Student: An arginine on one helix of SdhE, an FAD assembly factor from a Rhodospirillaceae bacterium, meets both chains of this antibody Fv. What suits the surface around it?

The target is MDDRRKRILYRANHRGMTETDRLLGGFADAHLDAMTGPELDEFELLLDQGDNELLSWILADAPDNPDFAGNLVLKRIIAFKNNL

The starting design is VH: QVQLQQSDAELVKPGASVKISCKASGYTFTSNRMHWVKQKPEQGLEWIGYISPSWGIAKYNEKFKGKATLTADKSSSTAYMQLNSLTSEDSAVYFCKMELKHYWGQGTTLTVSS VL: DIVMTQSQKFMSTSLGNRVSVTCKASQNVLLFLAWFQQKPGQSPKTLIYSISKRKSGVPDRFTGSGSGTDFTLTINNVQSEDLAEYFCQQGLSTSLTFGGGTKLEIK

The two are predicted to dock like this:
Amino acid sequence: MDDRRKRILYRANHRGMTETDRLLGGFADAHLDAMTGPELDEFELLLDQGDNELLSWILADAPDNPDFAGNLVLKRIIAFKNNL
Amino acid sequence: QVQLQQSDAELVKPGASVKISCKASGYTFTSNRMHWVKQKPEQGLEWIGYISPSWGIAKYNEKFKGKATLTADKSSSTAYMQLNSLTSEDSAVYFCKMELKHYWGQGTTLTVSS
Amino acid sequence: DIVMTQSQKFMSTSLGNRVSVTCKASQNVLLFLAWFQQKPGQSPKTLIYSISKRKSGVPDRFTGSGSGTDFTLTINNVQSEDLAEYFCQQGLSTSLTFGGGTKLEIK
């Protein structure tokens, strides 16, 4: 596992909020290994967001920030949540 | 069709070790954490831990650290649980369970001879 | 750990009746609550996940409801094959925890 993926995996699993640790950490465990460079870029943008914002977007099945409307990793995390 | 096929029942002596398998089919094995659950007769369900097949990372219930070792083999899509230093308290049915979509294995009965 | 409590260990009903199995979590578990059915000698079978989503193949007489910490599995028009034990599970934490179970008897 390269250093970039190690950092992403750590950040996804150590949010400090049980809900976002569960959702982002669980998603990363399943999918991070196979992500392309552009997908890693999109995931890192999500990891820079606050937990309350991420959680509200994921639970509502959509972001309320238009900058993230086209983020495909967010859509995949929402799909992950809907099967959990 | 998702299927979790567990290994056959085991009869073992106290102090021995056993390795229970859970062969997955019908989905991408690495896309899902595999949980292990213990059920003693007439008792509830107790979480043992999970294995993340993609990374080989396991997390354990503190009660089962040192008792259980969880592994996965990506090439055979099989998760394994090894139980060590067996006592009669380890006699139970053990289930594998997918985290997503909530499929269960059929269970593996472990009997530790008294 | 998130403690899941099913206060009724045994419930009894008649064919065709409506029964409700309750489950209480020690903290908010959001949407991450599942219900399982277990018949004697069998593995658990998932009925409901995400509080109210029926798993494929589960009859529509099984419904899930609730929010936050208080959850209910309702069985309408109880059938003889519903003789089983019912468990709730929280999935918010990766350290899964289960209710103690409720055994349904049908008279």

Tutor: That is R22. Numbering is sequential along each chain; H: and L: mark the antibody's heavy and light chains, and unprefixed residues are the target's. All structures and binding effects here are a model's predictions, not measurements.

Student: Take H:K101F/L:S50Q. H:K101 rests on N83 with a backbone-to-backbone hydrogen bond, while L:S50 grazes N82 and L84.

Tutor: This mutant is predicted to improve binding and becomes the current lead. H:F101 keeps the same contacts, and L:Q50 hydrogen-bonds to the backbone of K81 and L84. Glutamine's longer reach probably helps, though the edits come together.

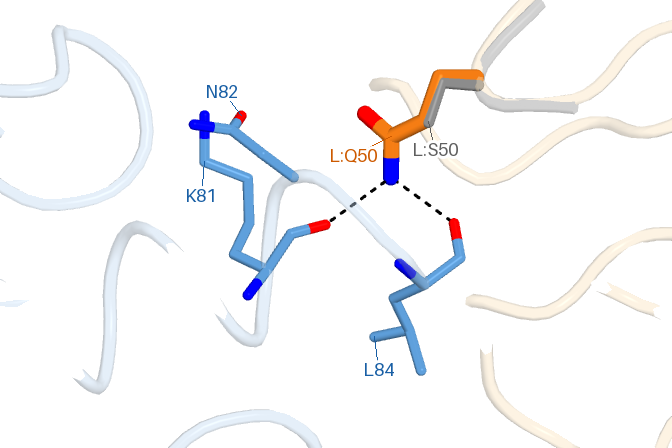
L:S50Q beside K81, N82 and L84, with the old side chain gray, the new one orange and target residues blue. Here and below, any dashes link polar atoms that lie close in one sampled model; the text goes by what most predictions agree on, which may be fewer bonds.

Student: What about H:F101W/L:S93N? H:F101 lies against N83, and L:S93 only brushes R22.

Tutor: The pair is predicted to impair binding. Tryptophan adds no contact, asparagine merely skims T18 and R22, and L:L92 loses its backbone hydrogen bond to R22. The extra bulk seems to buy nothing.

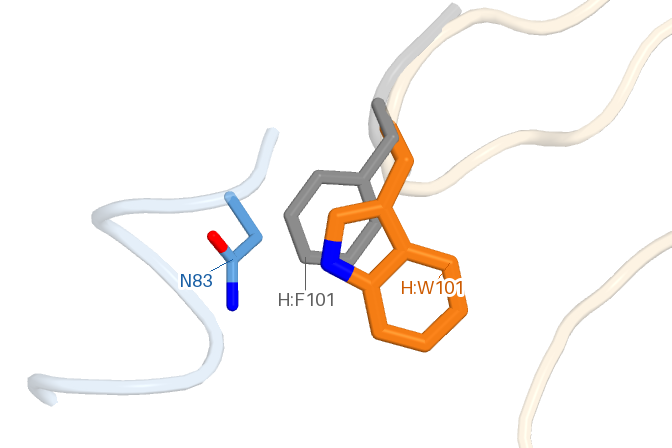
H:F101W beside N83.

Student: And H:L100V/H:H102P/L:G91S? H:L100 nestles against F80, N83 and L84, H:H102 touches L84, and the L:G91 backbone bonds to R22.

Tutor: They are predicted to impair binding severely, and no reliable complex emerges. Valine shortens a hydrophobic contact and proline restricts the backbone, so CDR-H3 may fit poorly, but blame can't be assigned.

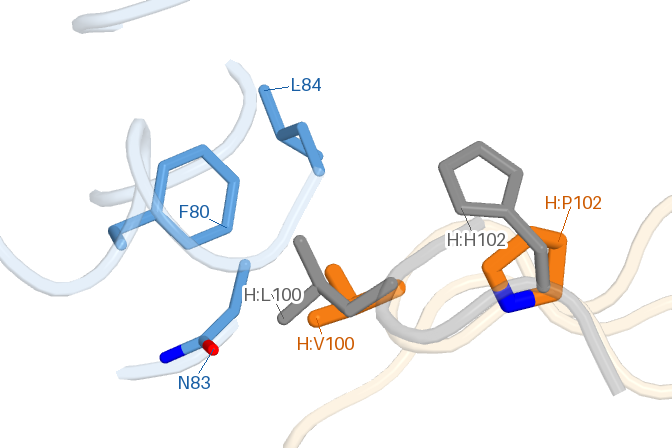
H:L100V and H:H102P near F80, N83 and L84.

Student: How does L:L92F fare? The leucine lies on T18 and E19, its backbone bonded to R22.

Tutor: The ring is predicted to impair binding. It keeps those contacts, while H:E99 stops packing against R22. An aromatic group may be too bulky for this polar spot.

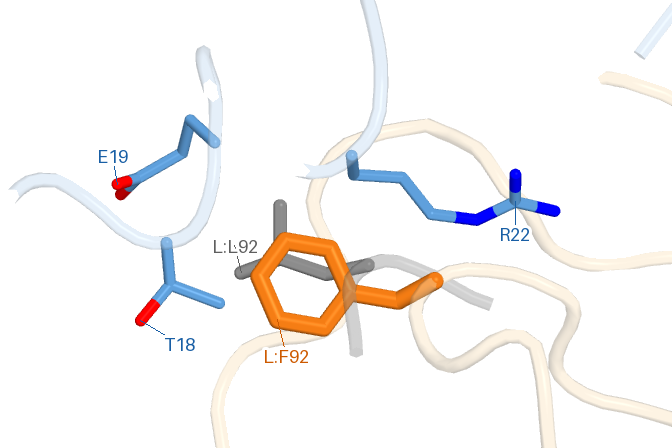
L:L92F beside T18, E19 and R22.

Student: What of L:G91S alone, where glycine's backbone holds R22?

Tutor: That too is predicted to impair binding. The bond to R22 survives, and H:S52 even gains one to D29, so the contacts leave the result unexplained.

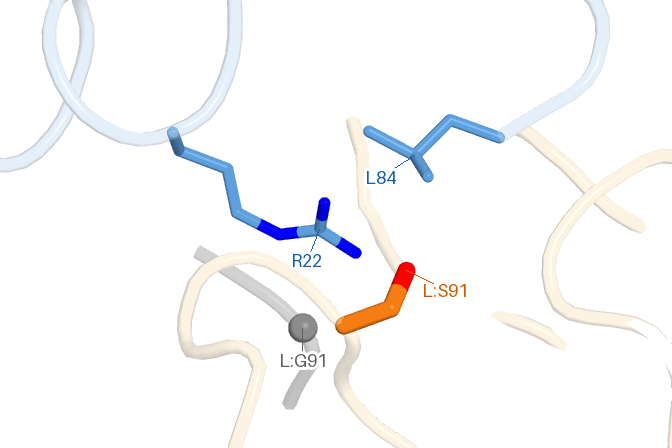
L:G91S near R22 and L84.

Student: Consider H:L100K/H:F101Q/L:G91I. The old residues touch the F80, N83 and L84 patch, N83, and R22, respectively.

Tutor: Together they are predicted to impair binding. H:K100 keeps only F80, and H:Q101 hardly reaches N83. L:I91 retains the R22 bond and adds L84, but L:L92 and L:T94 lose their R22 contacts. Lysine plausibly suits this hydrophobic patch less than leucine does.

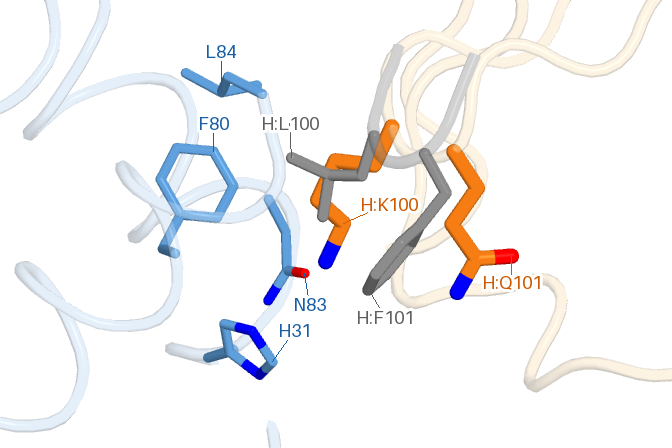
H:L100K and H:F101Q with H31, F80, N83 and L84.

Student: Suppose H:L100R/L:Q50S, replacing that same leucine and the glutamine bonded to K81 and L84.

Tutor: This mutant is predicted to impair binding sharply. H:R100 still lies on F80 and L84 and hydrogen-bonds to N83, but L:S50 makes neither backbone bond, and L:F32 loses K81. Both the charge on a hydrophobic patch and the missing bonds could contribute.

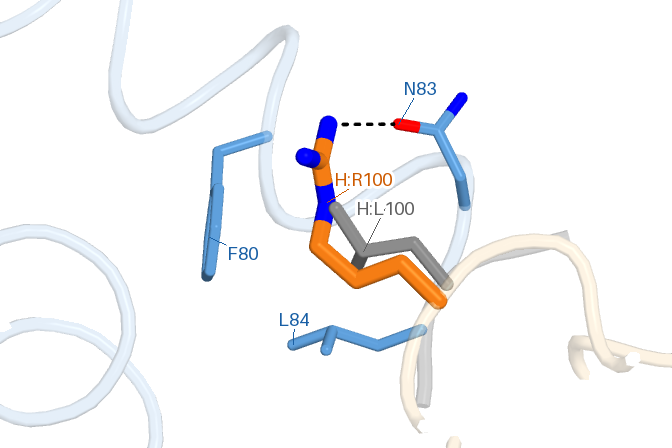
H:L100R among F80, N83 and L84.

Student: What happens with H:S54K/H:H102V/L:L96N? H:S54 skims D29, A30 and D33, H:H102 rests on L84, and L:L96 has no consistent target contact.

Tutor: The trio is predicted to impair binding greatly, with no trustworthy placement on the target. Like the earlier mutant that loses its pose, it replaces H:H102, which makes that edit a suspect.

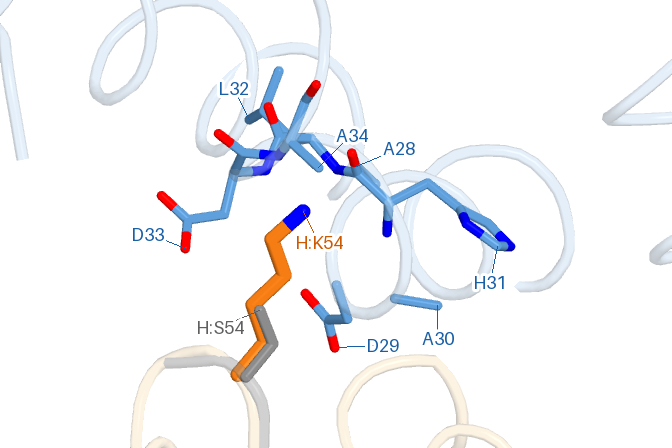
H:S54K laid onto the earlier design's pose, beside target residues A28 through A34.

Student: Then H:S31M/H:S54N/H:E99L? The serines lightly touch A30 and its neighbors; H:E99 contacts L84 and forms a salt bridge with R22.

Tutor: These are predicted to impair binding heavily. H:M31 scarcely meets A30, and H:N54 bonds to the D29 backbone. H:L99 keeps L84 but cannot pair with arginine, so the lost salt bridge is the likeliest cause, though it isn't isolated.

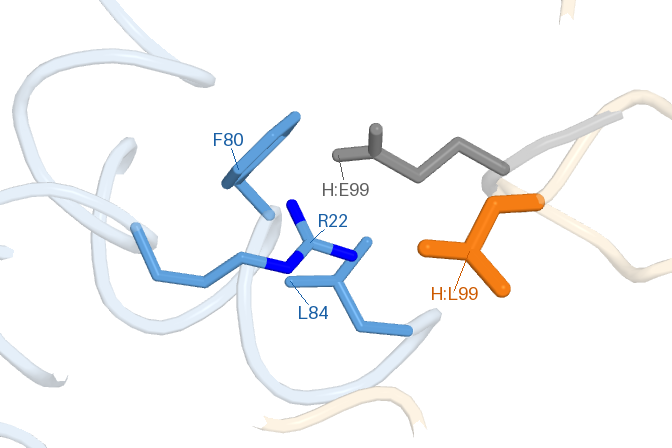
H:E99L near R22, F80 and L84.

Student: How about L:F32Y/L:Y49F? L:F32 sits against L23, K81 and L84, while framework residue L:Y49 grazes N82, N83 and L84.

Tutor: They are predicted to leave binding about the same, so the current lead stays. L:Y32 gains a hydrogen bond to E19 but gives up K81, and L:F49 settles on N83. Gains and losses may cancel.

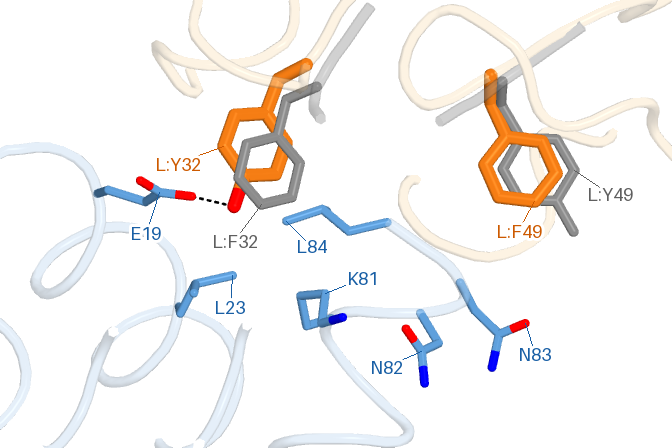
L:F32Y and L:Y49F with E19, L23, K81, N82, N83 and L84.

Student: What does H:R33I do? This CDR-H1 arginine forms a salt bridge with D29 and lies close to R22.

Tutor: It is predicted to improve binding, and it joins the current lead. Isoleucine packs against D29 and A30, H:Y50 and H:S52 hydrogen-bond to D29, and H:K59 bonds to N13. Removing a positive charge beside R22 probably outweighs the lost salt bridge. L:L92 also loses its R22 bond here, so that bond looks dispensable.

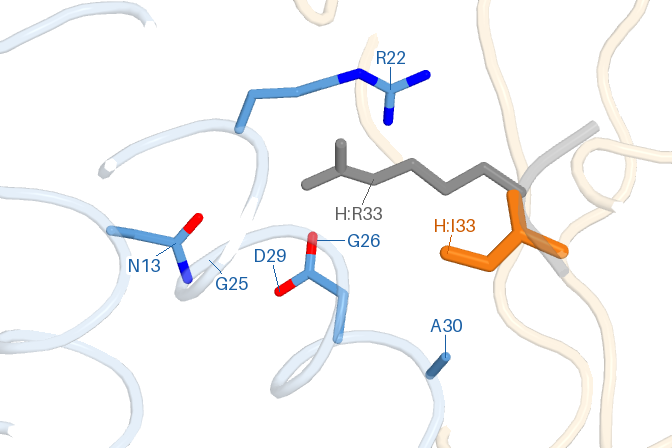
H:R33I with N13, R22, G25, G26, D29 and A30.

Student: And L:L31I, where the leucine makes no lasting contact?

Tutor: Binding is predicted to be essentially unchanged, and the edit isn't kept. L:I31 reaches L59 and H:W55 regains contact with D29, apparently too little to matter.

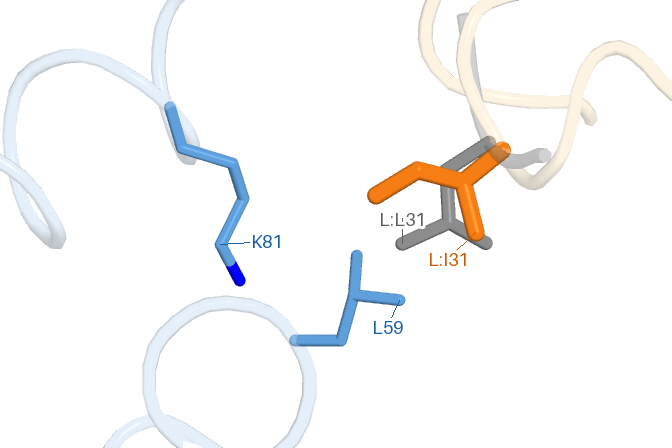
L:L31I near L59 and K81.

Student: Take H:H102Y, at the histidine resting on L84.

Tutor: By itself it is predicted to impair binding drastically, leaving no dependable pose. Mutants with proline or valine here fare similarly, so histidine's particular shape and hydrogen bonding may matter more than simply having a ring.

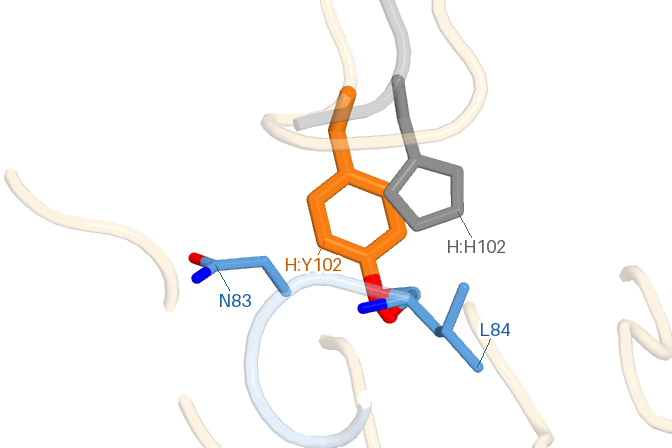
H:H102Y beside N83 and L84.

Student: What about H:S52N/H:W55E/L:L92D? H:S52 and H:W55 both bond to the D29 backbone, the tryptophan covers M1, L9, L32 and D33, and L:L92 lies on T18 and E19.

Tutor: A large effect again: they are predicted to impair binding, and the pose becomes uncertain. Losing tryptophan's broad surface while placing acids near D29, D33 and E19 could explain it, though no edit is separated out.

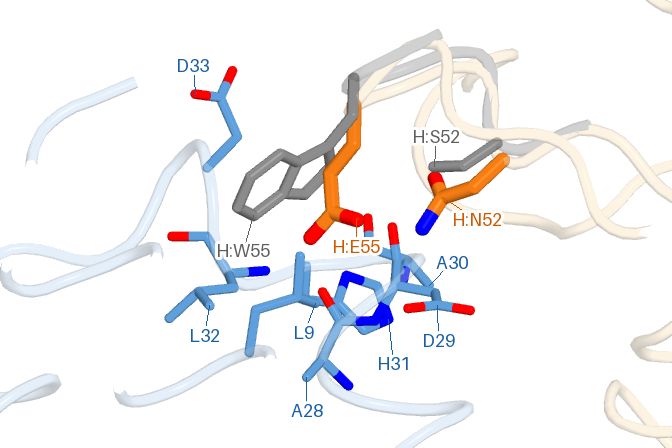
H:W55E and H:S52N laid onto the earlier design's pose, with L9 and target residues A28 through D33.

Student: And H:L100P, at the leucine against F80, N83 and L84?

Tutor: Proline is predicted to impair binding. It keeps F80 and N83 but misses L84, and new H:W55 contacts with R5 and D29 don't compensate. Leucine's length and hydrophobicity together seem to fit this patch.

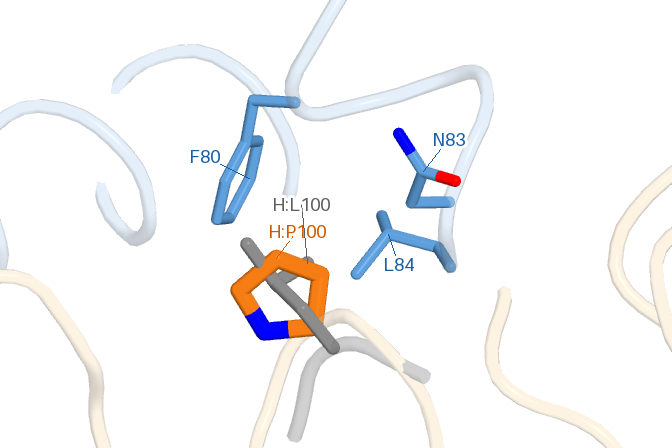
H:L100P among F80, N83 and L84.

Student: How does L:L30I/L:S93D do? L:L30 leans on E19, and L:S93 brushes T18 and R22.

Tutor: This pair is predicted to impair binding. L:I30 keeps E19 and adds L59, while L:D93 forms no salt bridge with R22. The contacts offer no clear cause, though both mutants that replace L:S93 do worse.

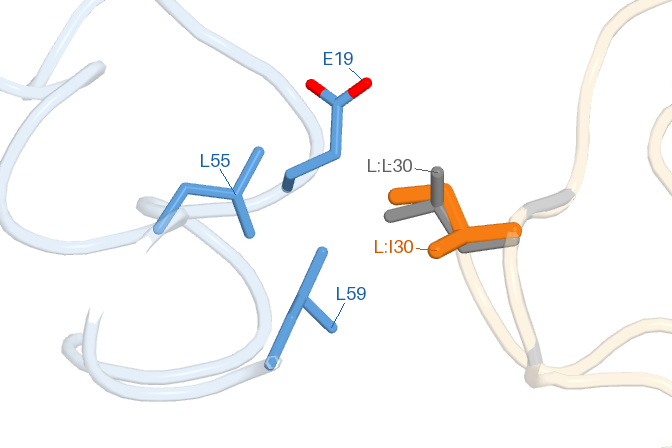
L:L30I with E19, L55 and L59.

Student: Consider H:F101S/L:G91L/L:L92V. H:F101 packs on N83 and bonds to its backbone, L:G91 bonds to R22, and L:L92 rests on T18 and E19.

Tutor: The combination is predicted to improve binding and becomes the current lead. H:S101 and L:V92 touch the target only lightly, L:L91 keeps the R22 bond, and the L:S93 backbone adds another. H:Y50 and H:W55 also close against D29. CDR-L3 may settle better around R22, but no single edit earns the credit, particularly as mutants with serine or isoleucine at L:91 do worse.

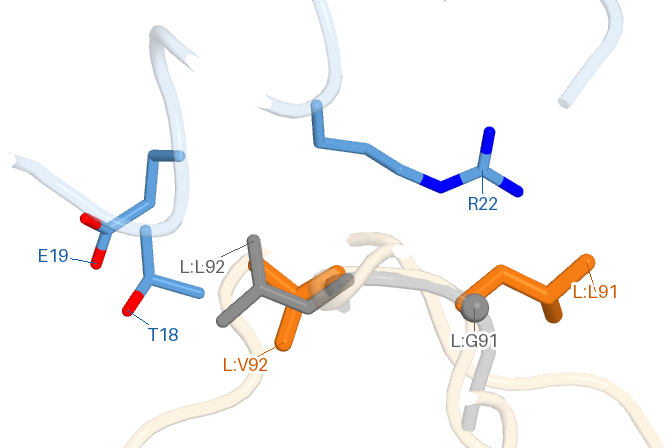
L:L92V and L:G91L near T18, E19 and R22.

Student: Which design comes out best overall?

Tutor: That one, predicted to bind far better than the start, with a confidently modelled interface. Relative to the start, it carries H:R33I/H:K101S/L:S50Q/L:G91L/L:L92V.

Its sequence is VH: QVQLQQSDAELVKPGASVKISCKASGYTFTSNIMHWVKQKPEQGLEWIGYISPSWGIAKYNEKFKGKATLTADKSSSTAYMQLNSLTSEDSAVYFCKMELSHYWGQGTTLTVSS VL: DIVMTQSQKFMSTSLGNRVSVTCKASQNVLLFLAWFQQKPGQSPKTLIYQISKRKSGVPDRFTGSGSGTDFTLTINNVQSEDLAEYFCQQLVSTSLTFGGGTKLEIK

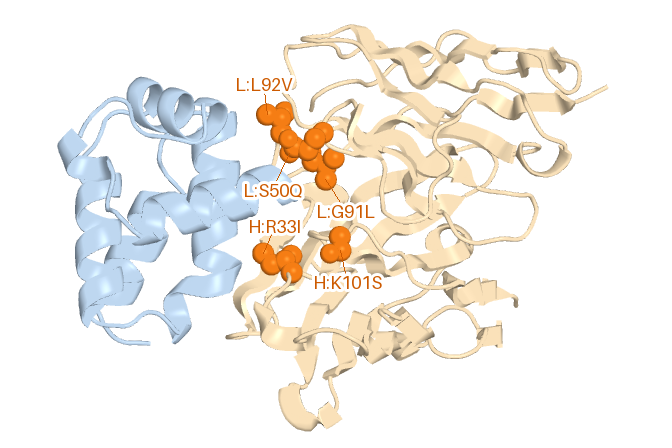
The whole final complex, with the target pale blue, the binder pale orange and side chains that differ from the start as orange spheres.

Student: So what does this target want from a binder?

Tutor: The predictions favor three anchors. Around R22, they favor an acid at H:99, backbone hydrogen bonds from L:91 and L:93, and an uncharged residue such as isoleucine at H:33. Around D29, they favor the broad ring of H:W55, which also covers M1, L9 and L32, supported by hydrogen bonds from H:Y50 and H:S52 and a salt bridge from H:K59.

At the target's C-terminus, they favor leucine at H:100 against F80 and L84, histidine at H:102, which now bonds to the N83 backbone, an aromatic ring at L:32, and glutamine at L:50 reaching the backbone of K81 and L84. H:101 can be small, at least alongside L:L91 and L:V92.

They disfavor replacing H:H102, shortening or charging H:L100, putting phenylalanine at L:92, and keeping a positive charge at H:33 beside R22. Less certainly, they argue against losing H:E99 or H:W55 and against adding acids to CDR-L3.